# Interface mutations in a minibinder designed against a DUF2158 domain-containing protein

Target sequence: MNEDANKRLRCRPGDTARVVDSSNDALIGRTVEVAQLHFDGRWECVLEGGAVIGLADDGMGLLLTRDWLFPDCCLEPKHVRHREPLSALAESLAA

Starting minibinder, 82 residues: SNEMVTMRVHLVFESDEGSVEEHYEYEVPEGEIEEIVQQFISVLKKQVKARKAKRVIFRYEVLGRTFVVWIDKNGNVRMEEE

The predicted pose of the binder on its target:
């Protein structure tokens, strides 16, 4: 089950991503560093820039933190497309 | 300014069943105080509804000044300095 969920993930560890959806309006549009997949299937992320007030997951009050969990569908990875070396691409086409 | 200042927060959620009080203390960059207050107001508008409260009284103290913000279940906001 976890393997199938992982196959559909858009983010990978180490990605930079934009938050495209959240119940916390202050998080929408922010950039995060994607760290690792949490055991509940959400990404552990660290905000770029300032901390944001939010409700603790365990209901233990309001936190001011840069550490946030996001479902994969709420993140848009900012992949810089890695250009193939022209020599490698040209060789592939000639063959 | 990026100096860190202490922001003390006192919340009172009022409902038909009584009141719930919460206290928080944060270290915030002085230049981010207004943004953090707006984040609080945004979160509290949702929390008033989620807790089925009539309103929340959000009192905060920062840089020797005290402010009181009333937020009702309809999202109406009123702010005054004490």
């Amino acid at each position: 089950m976890n393997e199938d969920a992982n196959k559909r993930l858009r983010c990978r560890p180490g990605d930079t991503a934009r938050v495209v959806d959240s119940s916390n309006d202050a998080l929408i549009g922010r950039t995060v560093e994607v760290a690792q997949l949490h055991f509940d299937g959400r990404w552990e992320c660290v905000l770029e820039g300032g901390a944001v007030i939010g409700l603790a997951d365990d209901g233990m009050g309001l936190l001011l933190t840069r550490d946030w969990l996001f479902p994969d569908c709420c993140l848009e990875p900012k992949h810089v497309r890695h250009r193939e070396p022209l020599s490698a691409l040209a060789e592939s086409l000639a063959a | 300014s990026n100096e860190m200042v202490t922001m003390r927060v006192h919340l009172v959620f009022e409902s038909d069943e009584g009141s719930v009080e919460e206290h928080y203390e944060y270290e915030v960059p002085e230049g981010e105080i207004e943004e953090i207050v707006q984040q609080f107001i945004s979160v509290l508008k949702k929390q008033v509804k989620a807790r089925k409260a009539k309103r929340v009284i959000f009192r905060y103290e920062v840089l020797g000044r005290t402010f009181v913000v009333w937020i009702d279940k309809n999202g109406n906001v009123r702010m005054e300095e004490e």

The site on the DUF2158 domain-containing protein is largely hydrophobic. It comprises the strand segments Val52 to Leu55 and Leu62 to Leu64, the adjoining loop residues Gly50, Ala51, Met60 and Gly61, and a more polar stretch from Ser23 to Ala26 that leads into a helix. None of these binders has been made or assayed, and all structures and binding effects are computed.

In the starting binder, Tyr24 and Tyr26 meet the target from strand 2, and Ile36, Gln39, Phe40, Lys46 and Gln47 do so from helix 1. Each round compares a mutation with the incumbent, the best design so far.

## Strand contacts and the face of helix 1

Round 1 puts phenylalanine in place of Leu11, and predicted binding is greatly reduced. The leucine, on binder strand 1, only grazes target Leu62, and the mutant cannot be placed on the target with confidence. So slight a contact does not explain the result, although the larger ring may disturb the binder's own packing.

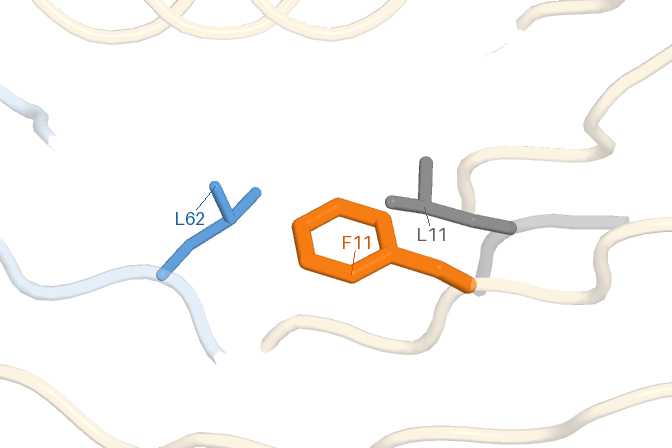
Phenylalanine (new side chain, orange) in place of Leu11 (old side chain, gray), with target Leu62 (blue). Here and below, any dashes link polar atoms that lie close in one sampled model; the text goes by what most predictions agree on, which may be fewer bonds.

In round 2, valine in place of Gln39 is computed to be strongly unfavorable. The glutamine rests against target Ala26, Val52 and Ile53 and hydrogen bonds to the Ile53 backbone, whereas the mutant yields no reliable complex. Valine is shorter and has no polar group, which probably removes that bond.

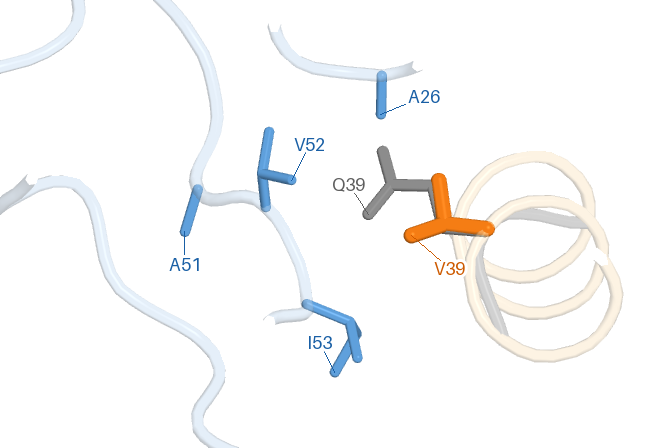
Valine in place of Gln39, overlaid on the earlier design's pose, with target Ala26, Ala51, Val52 and Ile53.

Tryptophan in place of Gln47, in round 3, is predicted to destabilize the complex severely. The glutamine lies against target Leu55, and the mutant's binding mode is uncertain. An indole could in principle suit a leucine neighbor, but it may be too bulky here.

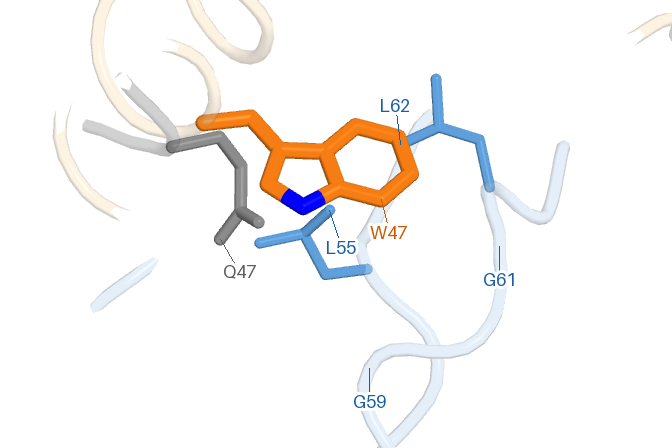
Tryptophan in place of Gln47, with target Leu55, Gly59, Gly61 and Leu62.

With tryptophan in place of Gln39, the round 4 design is expected to be a much weaker binder. No dependable model of the complex emerges. The large, rigid ring probably cannot fit beside target Ala26 and Val52 while reproducing the glutamine's bond to the Ile53 backbone.

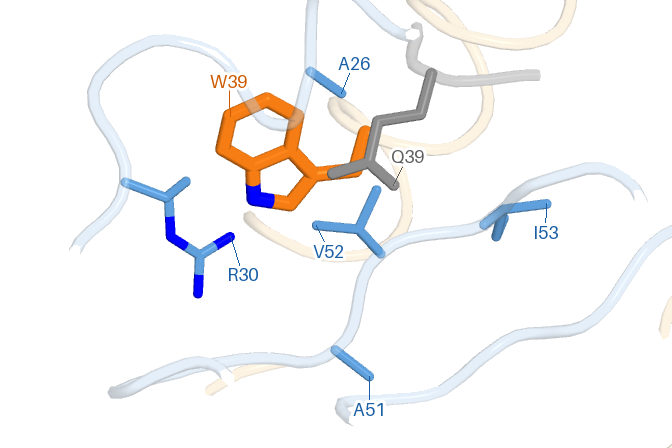
Tryptophan in place of Gln39, with target Ala26, Arg30, Ala51, Val52 and Ile53.

Round 5 introduces glutamine in place of Tyr24, which is computed to be highly unfavorable. The tyrosine covers target Gly61 and Leu62 and hydrogen bonds to the Leu62 backbone; the mutant has no well-defined position on the target. Glutamine can form hydrogen bonds, but it likely lacks the necessary reach and flat packing surface.

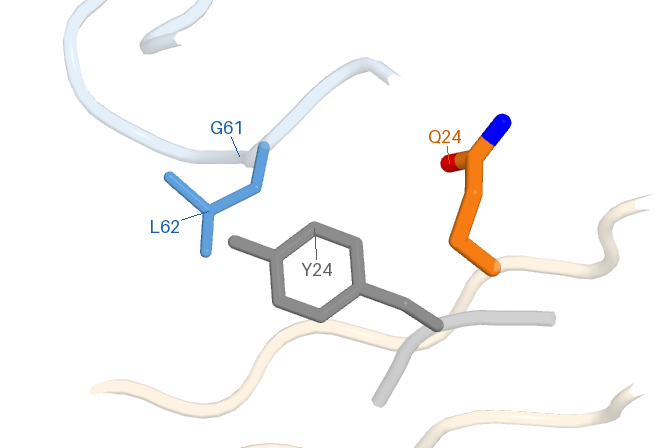
Glutamine in place of Tyr24, with target Gly61 and Leu62.

For serine in place of Gln47, in round 6, predicted binding is sharply reduced. The mutant's contacts cannot be assigned reliably, but serine is probably too short to reach target Leu55. Together with round 3, this suggests that the position suits a flexible side chain of intermediate size.

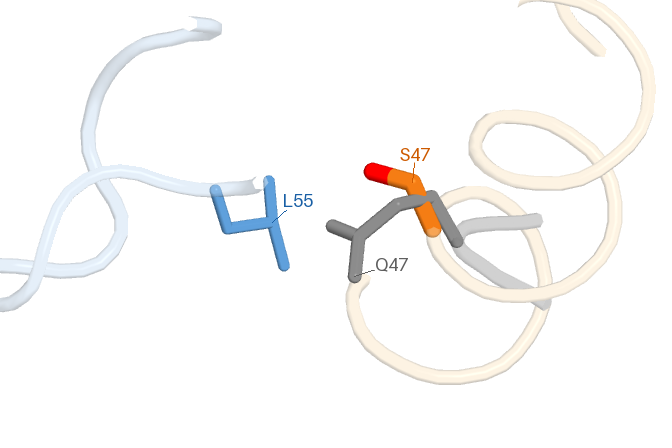
Serine in place of Gln47, with target Leu55.

In round 7, arginine in place of Ile36 is predicted to destabilize the complex greatly. The isoleucine sits against target Ile53 and Leu64, and no credible arrangement is found for the mutant. Burying a charge against these nonpolar side chains is a likely cause. The starting design remains the incumbent.

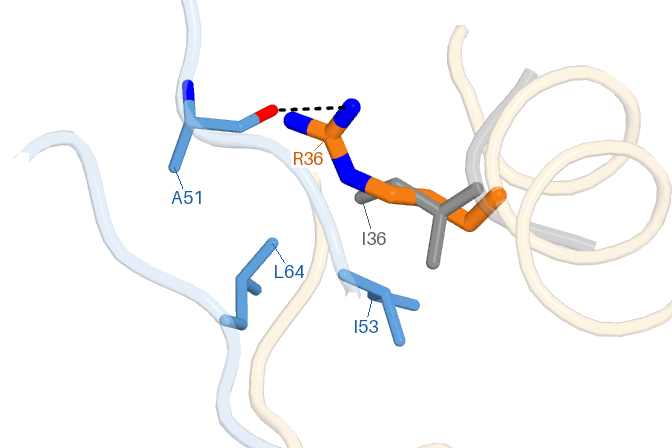
Arginine in place of Ile36, with target Ala51, Ile53 and Leu64.

## Around target Ile53 and Leu62

Round 8 puts threonine in place of Phe40, and predicted binding is improved. The phenylalanine presses on target Ile53 and Leu62, which the threonine only brushes. Elsewhere, binder Tyr26 gains contact with target Leu63, and binder Val43 with target Leu55. Removing the ring may let the surrounding surface settle closer to the target. The Thr40 design becomes the incumbent.

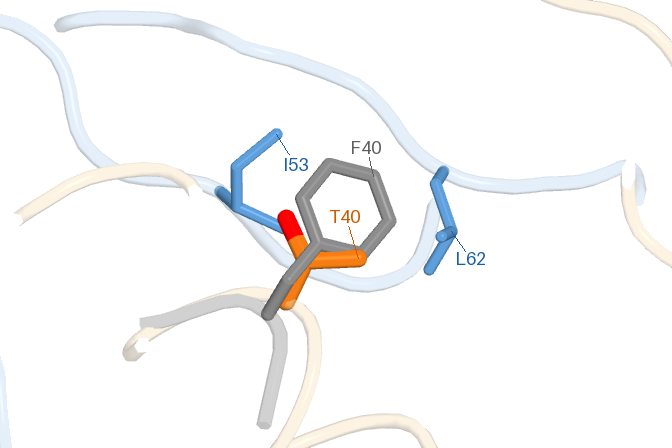
Threonine in place of Phe40, with target Ile53 and Leu62.

Tyrosine in place of Gln39, in round 9, is computed to be very unfavorable. In the incumbent, the glutamine still touches target Ala26 and Val52 and bonds to the Ile53 backbone, while the mutant cannot be positioned reliably. Tyrosine has a polar tip, but its ring probably holds that tip at an unsuitable distance or angle.

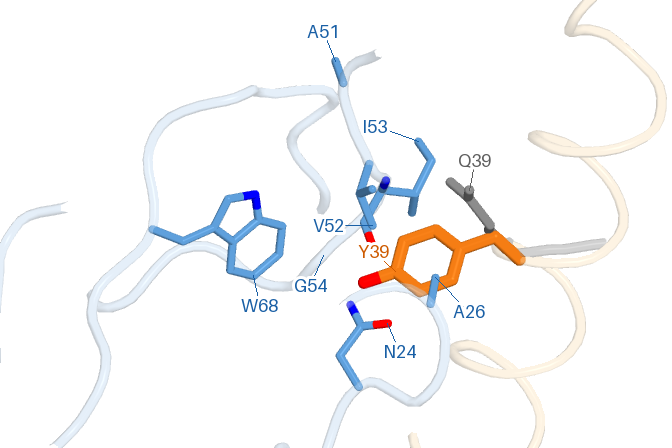
Tyrosine in place of Gln39, overlaid on the earlier design's pose, with target residues including Ala26, Val52 and Ile53.

With methionine in place of Tyr24, the round 10 design is expected to be a far weaker binder. Its placement on the target is unresolved. Methionine offers neither a ring to cover target Gly61 and Leu62 nor a hydroxyl for the backbone bond, so hydrophobicity alone appears insufficient.

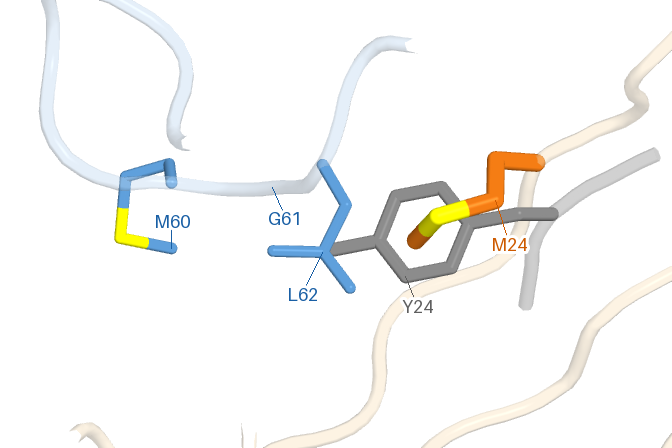
Methionine in place of Tyr24, with target Met60, Gly61 and Leu62.

In round 11, phenylalanine in place of Tyr26 is predicted to stabilize the complex. The ring keeps its contacts with target Ile53, Leu63 and Leu64, and it exchanges a hydrogen bond to the Leu62 backbone for packing against that residue. Binder Ile36 meanwhile loses contact with target Leu64. In such nonpolar surroundings, the bond may not have repaid the cost of removing the hydroxyl from water. Phe26 is carried forward with Thr40.

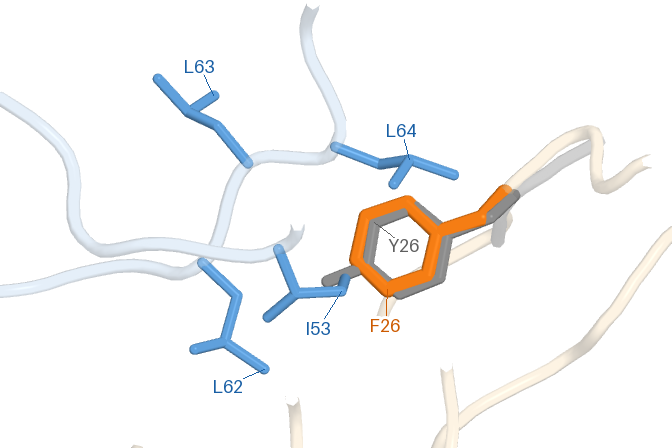
Phenylalanine in place of Tyr26, with target Ile53, Leu62, Leu63 and Leu64.

## Along helix 1

Round 12 introduces isoleucine in place of Gln39, and predicted binding is greatly reduced. No trustworthy complex is obtained. Isoleucine might suit target Ala26 and Val52, but its side chain cannot bond to the Ile53 backbone. With aliphatic and aromatic replacements faring alike, the glutamine's slender shape and terminal amide both plausibly matter.

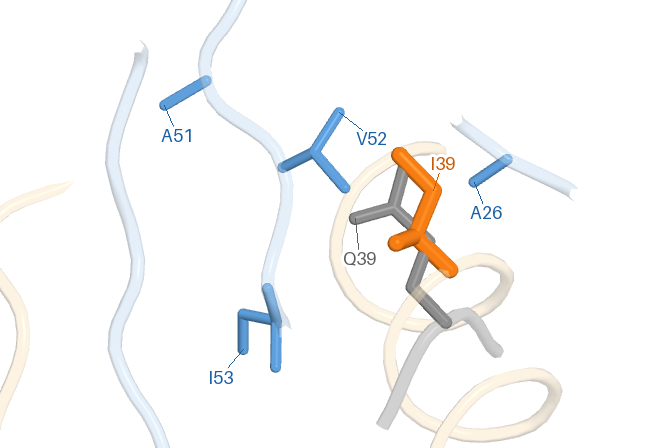
Isoleucine in place of Gln39, with target Ala26, Ala51, Val52 and Ile53.

Glutamine in place of Lys46, in round 13, leaves predicted binding essentially unchanged. Either residue hydrogen bonds to the backbone of target Ser23, and in the mutant binder Val43 also reaches target Ile53. The starting design's salt bridge from Lys46 to target Asp25 is not evident in this incumbent, which may explain why the charge matters little. Lys46 is retained.

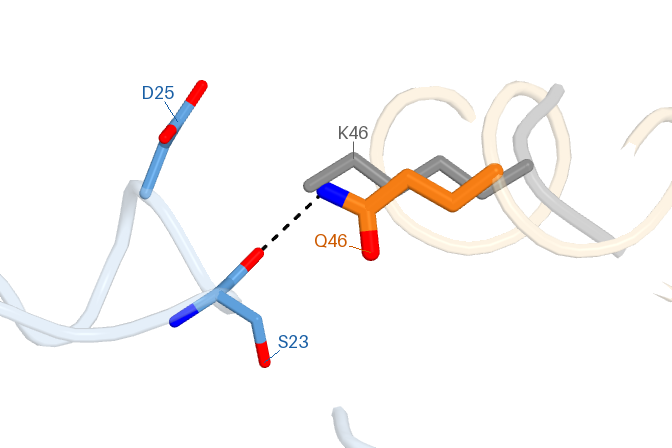
Glutamine in place of Lys46, with target Ser23 and Asp25.

In round 14, methionine in place of Ile36 is computed to be strongly unfavorable. The isoleucine contacts target Ile53, whereas methionine reaches both Ile53 and Leu64, so the contacts do not account for the result. The cost of ordering a flexible side chain is one possibility.

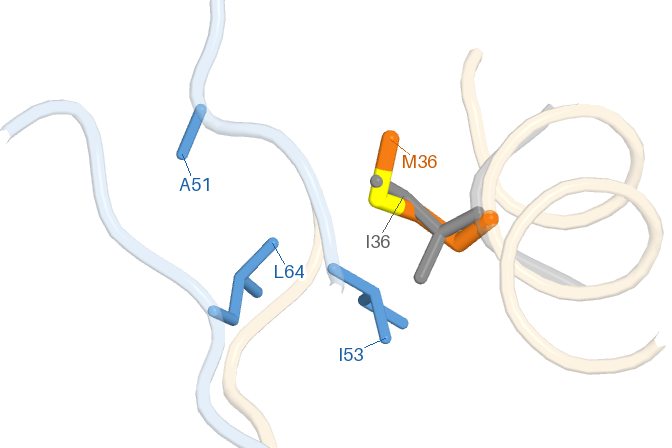
Methionine in place of Ile36, with target Ala51, Ile53 and Leu64.

With tyrosine in place of Ile36, the round 15 design is expected to be a stronger binder. Tyrosine preserves the contact with target Ile53, adds packing against Ala51 and Leu64, and hydrogen bonds to the Ala51 backbone. Unlike arginine or methionine, it offers a rigid, uncharged ring with a polar tip, which appears to match both the hydrophobic patch and the loop beside it. Tyr36 joins Phe26 and Thr40 in the incumbent.

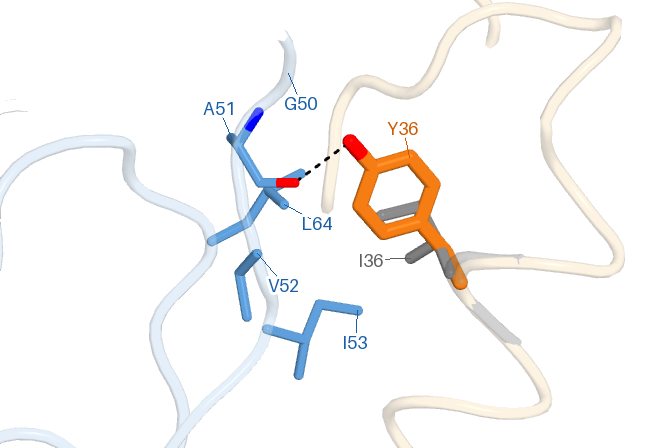
Tyrosine in place of Ile36, with target Gly50, Ala51, Val52, Ile53 and Leu64.

## The periphery and strand 2

Round 16 puts glycine in place of Lys52, and predicted binding is about the same. Neither residue makes a persistent target contact from this binder loop, consistent with a position outside the interface. The mutation is not kept.

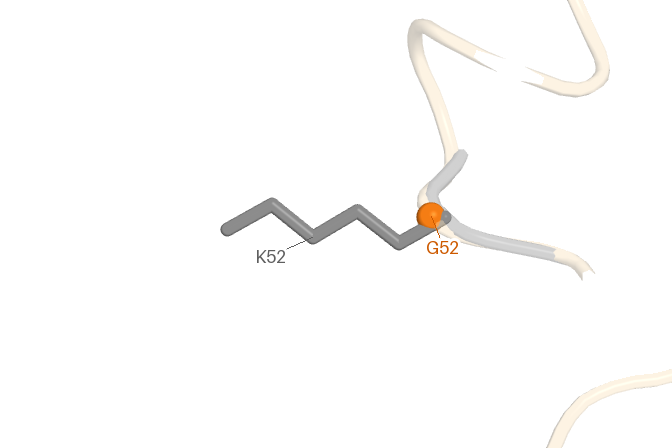
Glycine in place of Lys52, with no target residue near enough to be drawn.

Glycine in place of Tyr24, in round 17, is predicted to destabilize the complex severely. The side chain that covers target Gly61 and Leu62 is gone, and no convincing binding mode remains. Glycine also favors strands poorly and may loosen binder strand 2.

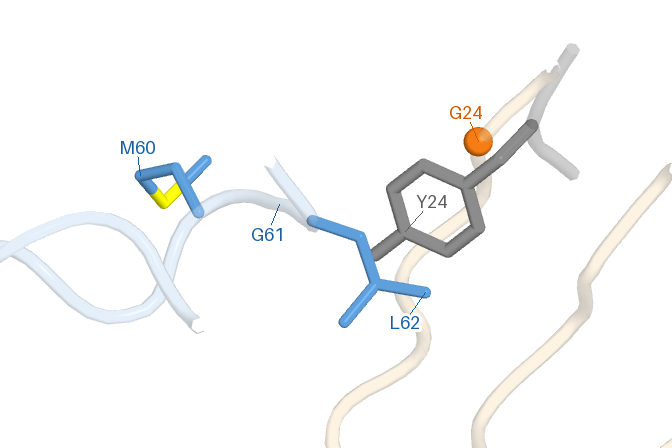
Glycine in place of Tyr24, with target Met60, Gly61 and Leu62.

In round 18, phenylalanine in place of Tyr24 is computed to be highly unfavorable. Although only the hydroxyl is removed, the complex can no longer be modeled with confidence. This suggests that the bond to the backbone of target Leu62 is important, in agreement with the other replacements here. The same chemical change thus has opposite predicted effects at binder positions 24 and 26.

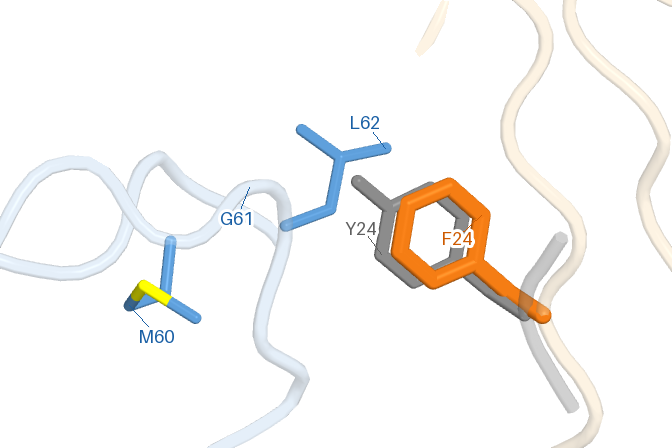
Phenylalanine in place of Tyr24, overlaid on the earlier design's pose, with target Met60, Gly61 and Leu62.

## The complete interface

The best design overall comes from round 15, with phenylalanine in place of Tyr26, tyrosine in place of Ile36 and threonine in place of Phe40. Its interface is modeled with confidence, and predicted binding is greatly improved over the start.

Final sequence: SNEMVTMRVHLVFESDEGSVEEHYEFEVPEGEIEEYVQQTISVLKKQVKARKAKRVIFRYEVLGRTFVVWIDKNGNVRMEEE

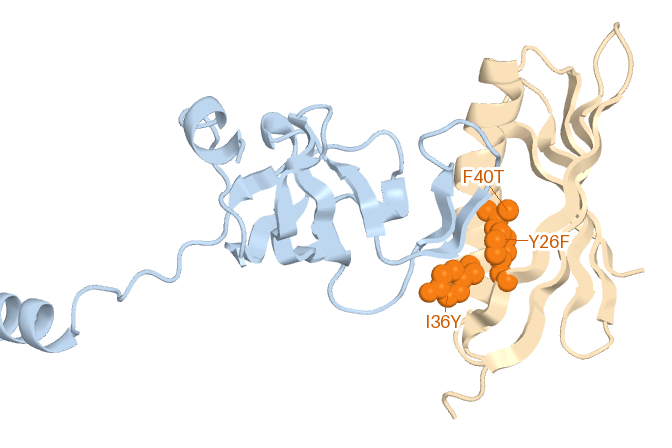
The whole final complex, with the target in pale blue, the binder in pale orange and the side chains that differ from the start as orange spheres.

The predictions favor a binder that covers target Ile53, Leu55 and Leu62 to Leu64 while hydrogen bonding to the nearby backbone. On binder strand 2, they favor tyrosine at position 24, bonded to target Leu62, and the nonpolar ring of phenylalanine at position 26. On helix 1, they favor tyrosine at position 36, bonded to target Ala51, glutamine at position 39, bonded to target Ile53, and the smaller threonine over phenylalanine at position 40. Binder Val43 and Gln47 cover target Leu55, and either lysine or glutamine at position 46 can reach the backbone of target Ser23.

Within the binder, the predictions argue against removing the ring or hydroxyl of Tyr24, replacing Gln39 with branched aliphatic or aromatic residues, and placing arginine or methionine at position 36. They also disfavor a much larger or smaller residue at position 47 and phenylalanine at position 11. Added hydrophobic bulk alone is a poor guide at this site, where the predictions favor side chains that fit the available space and bring any polar tip to the target backbone.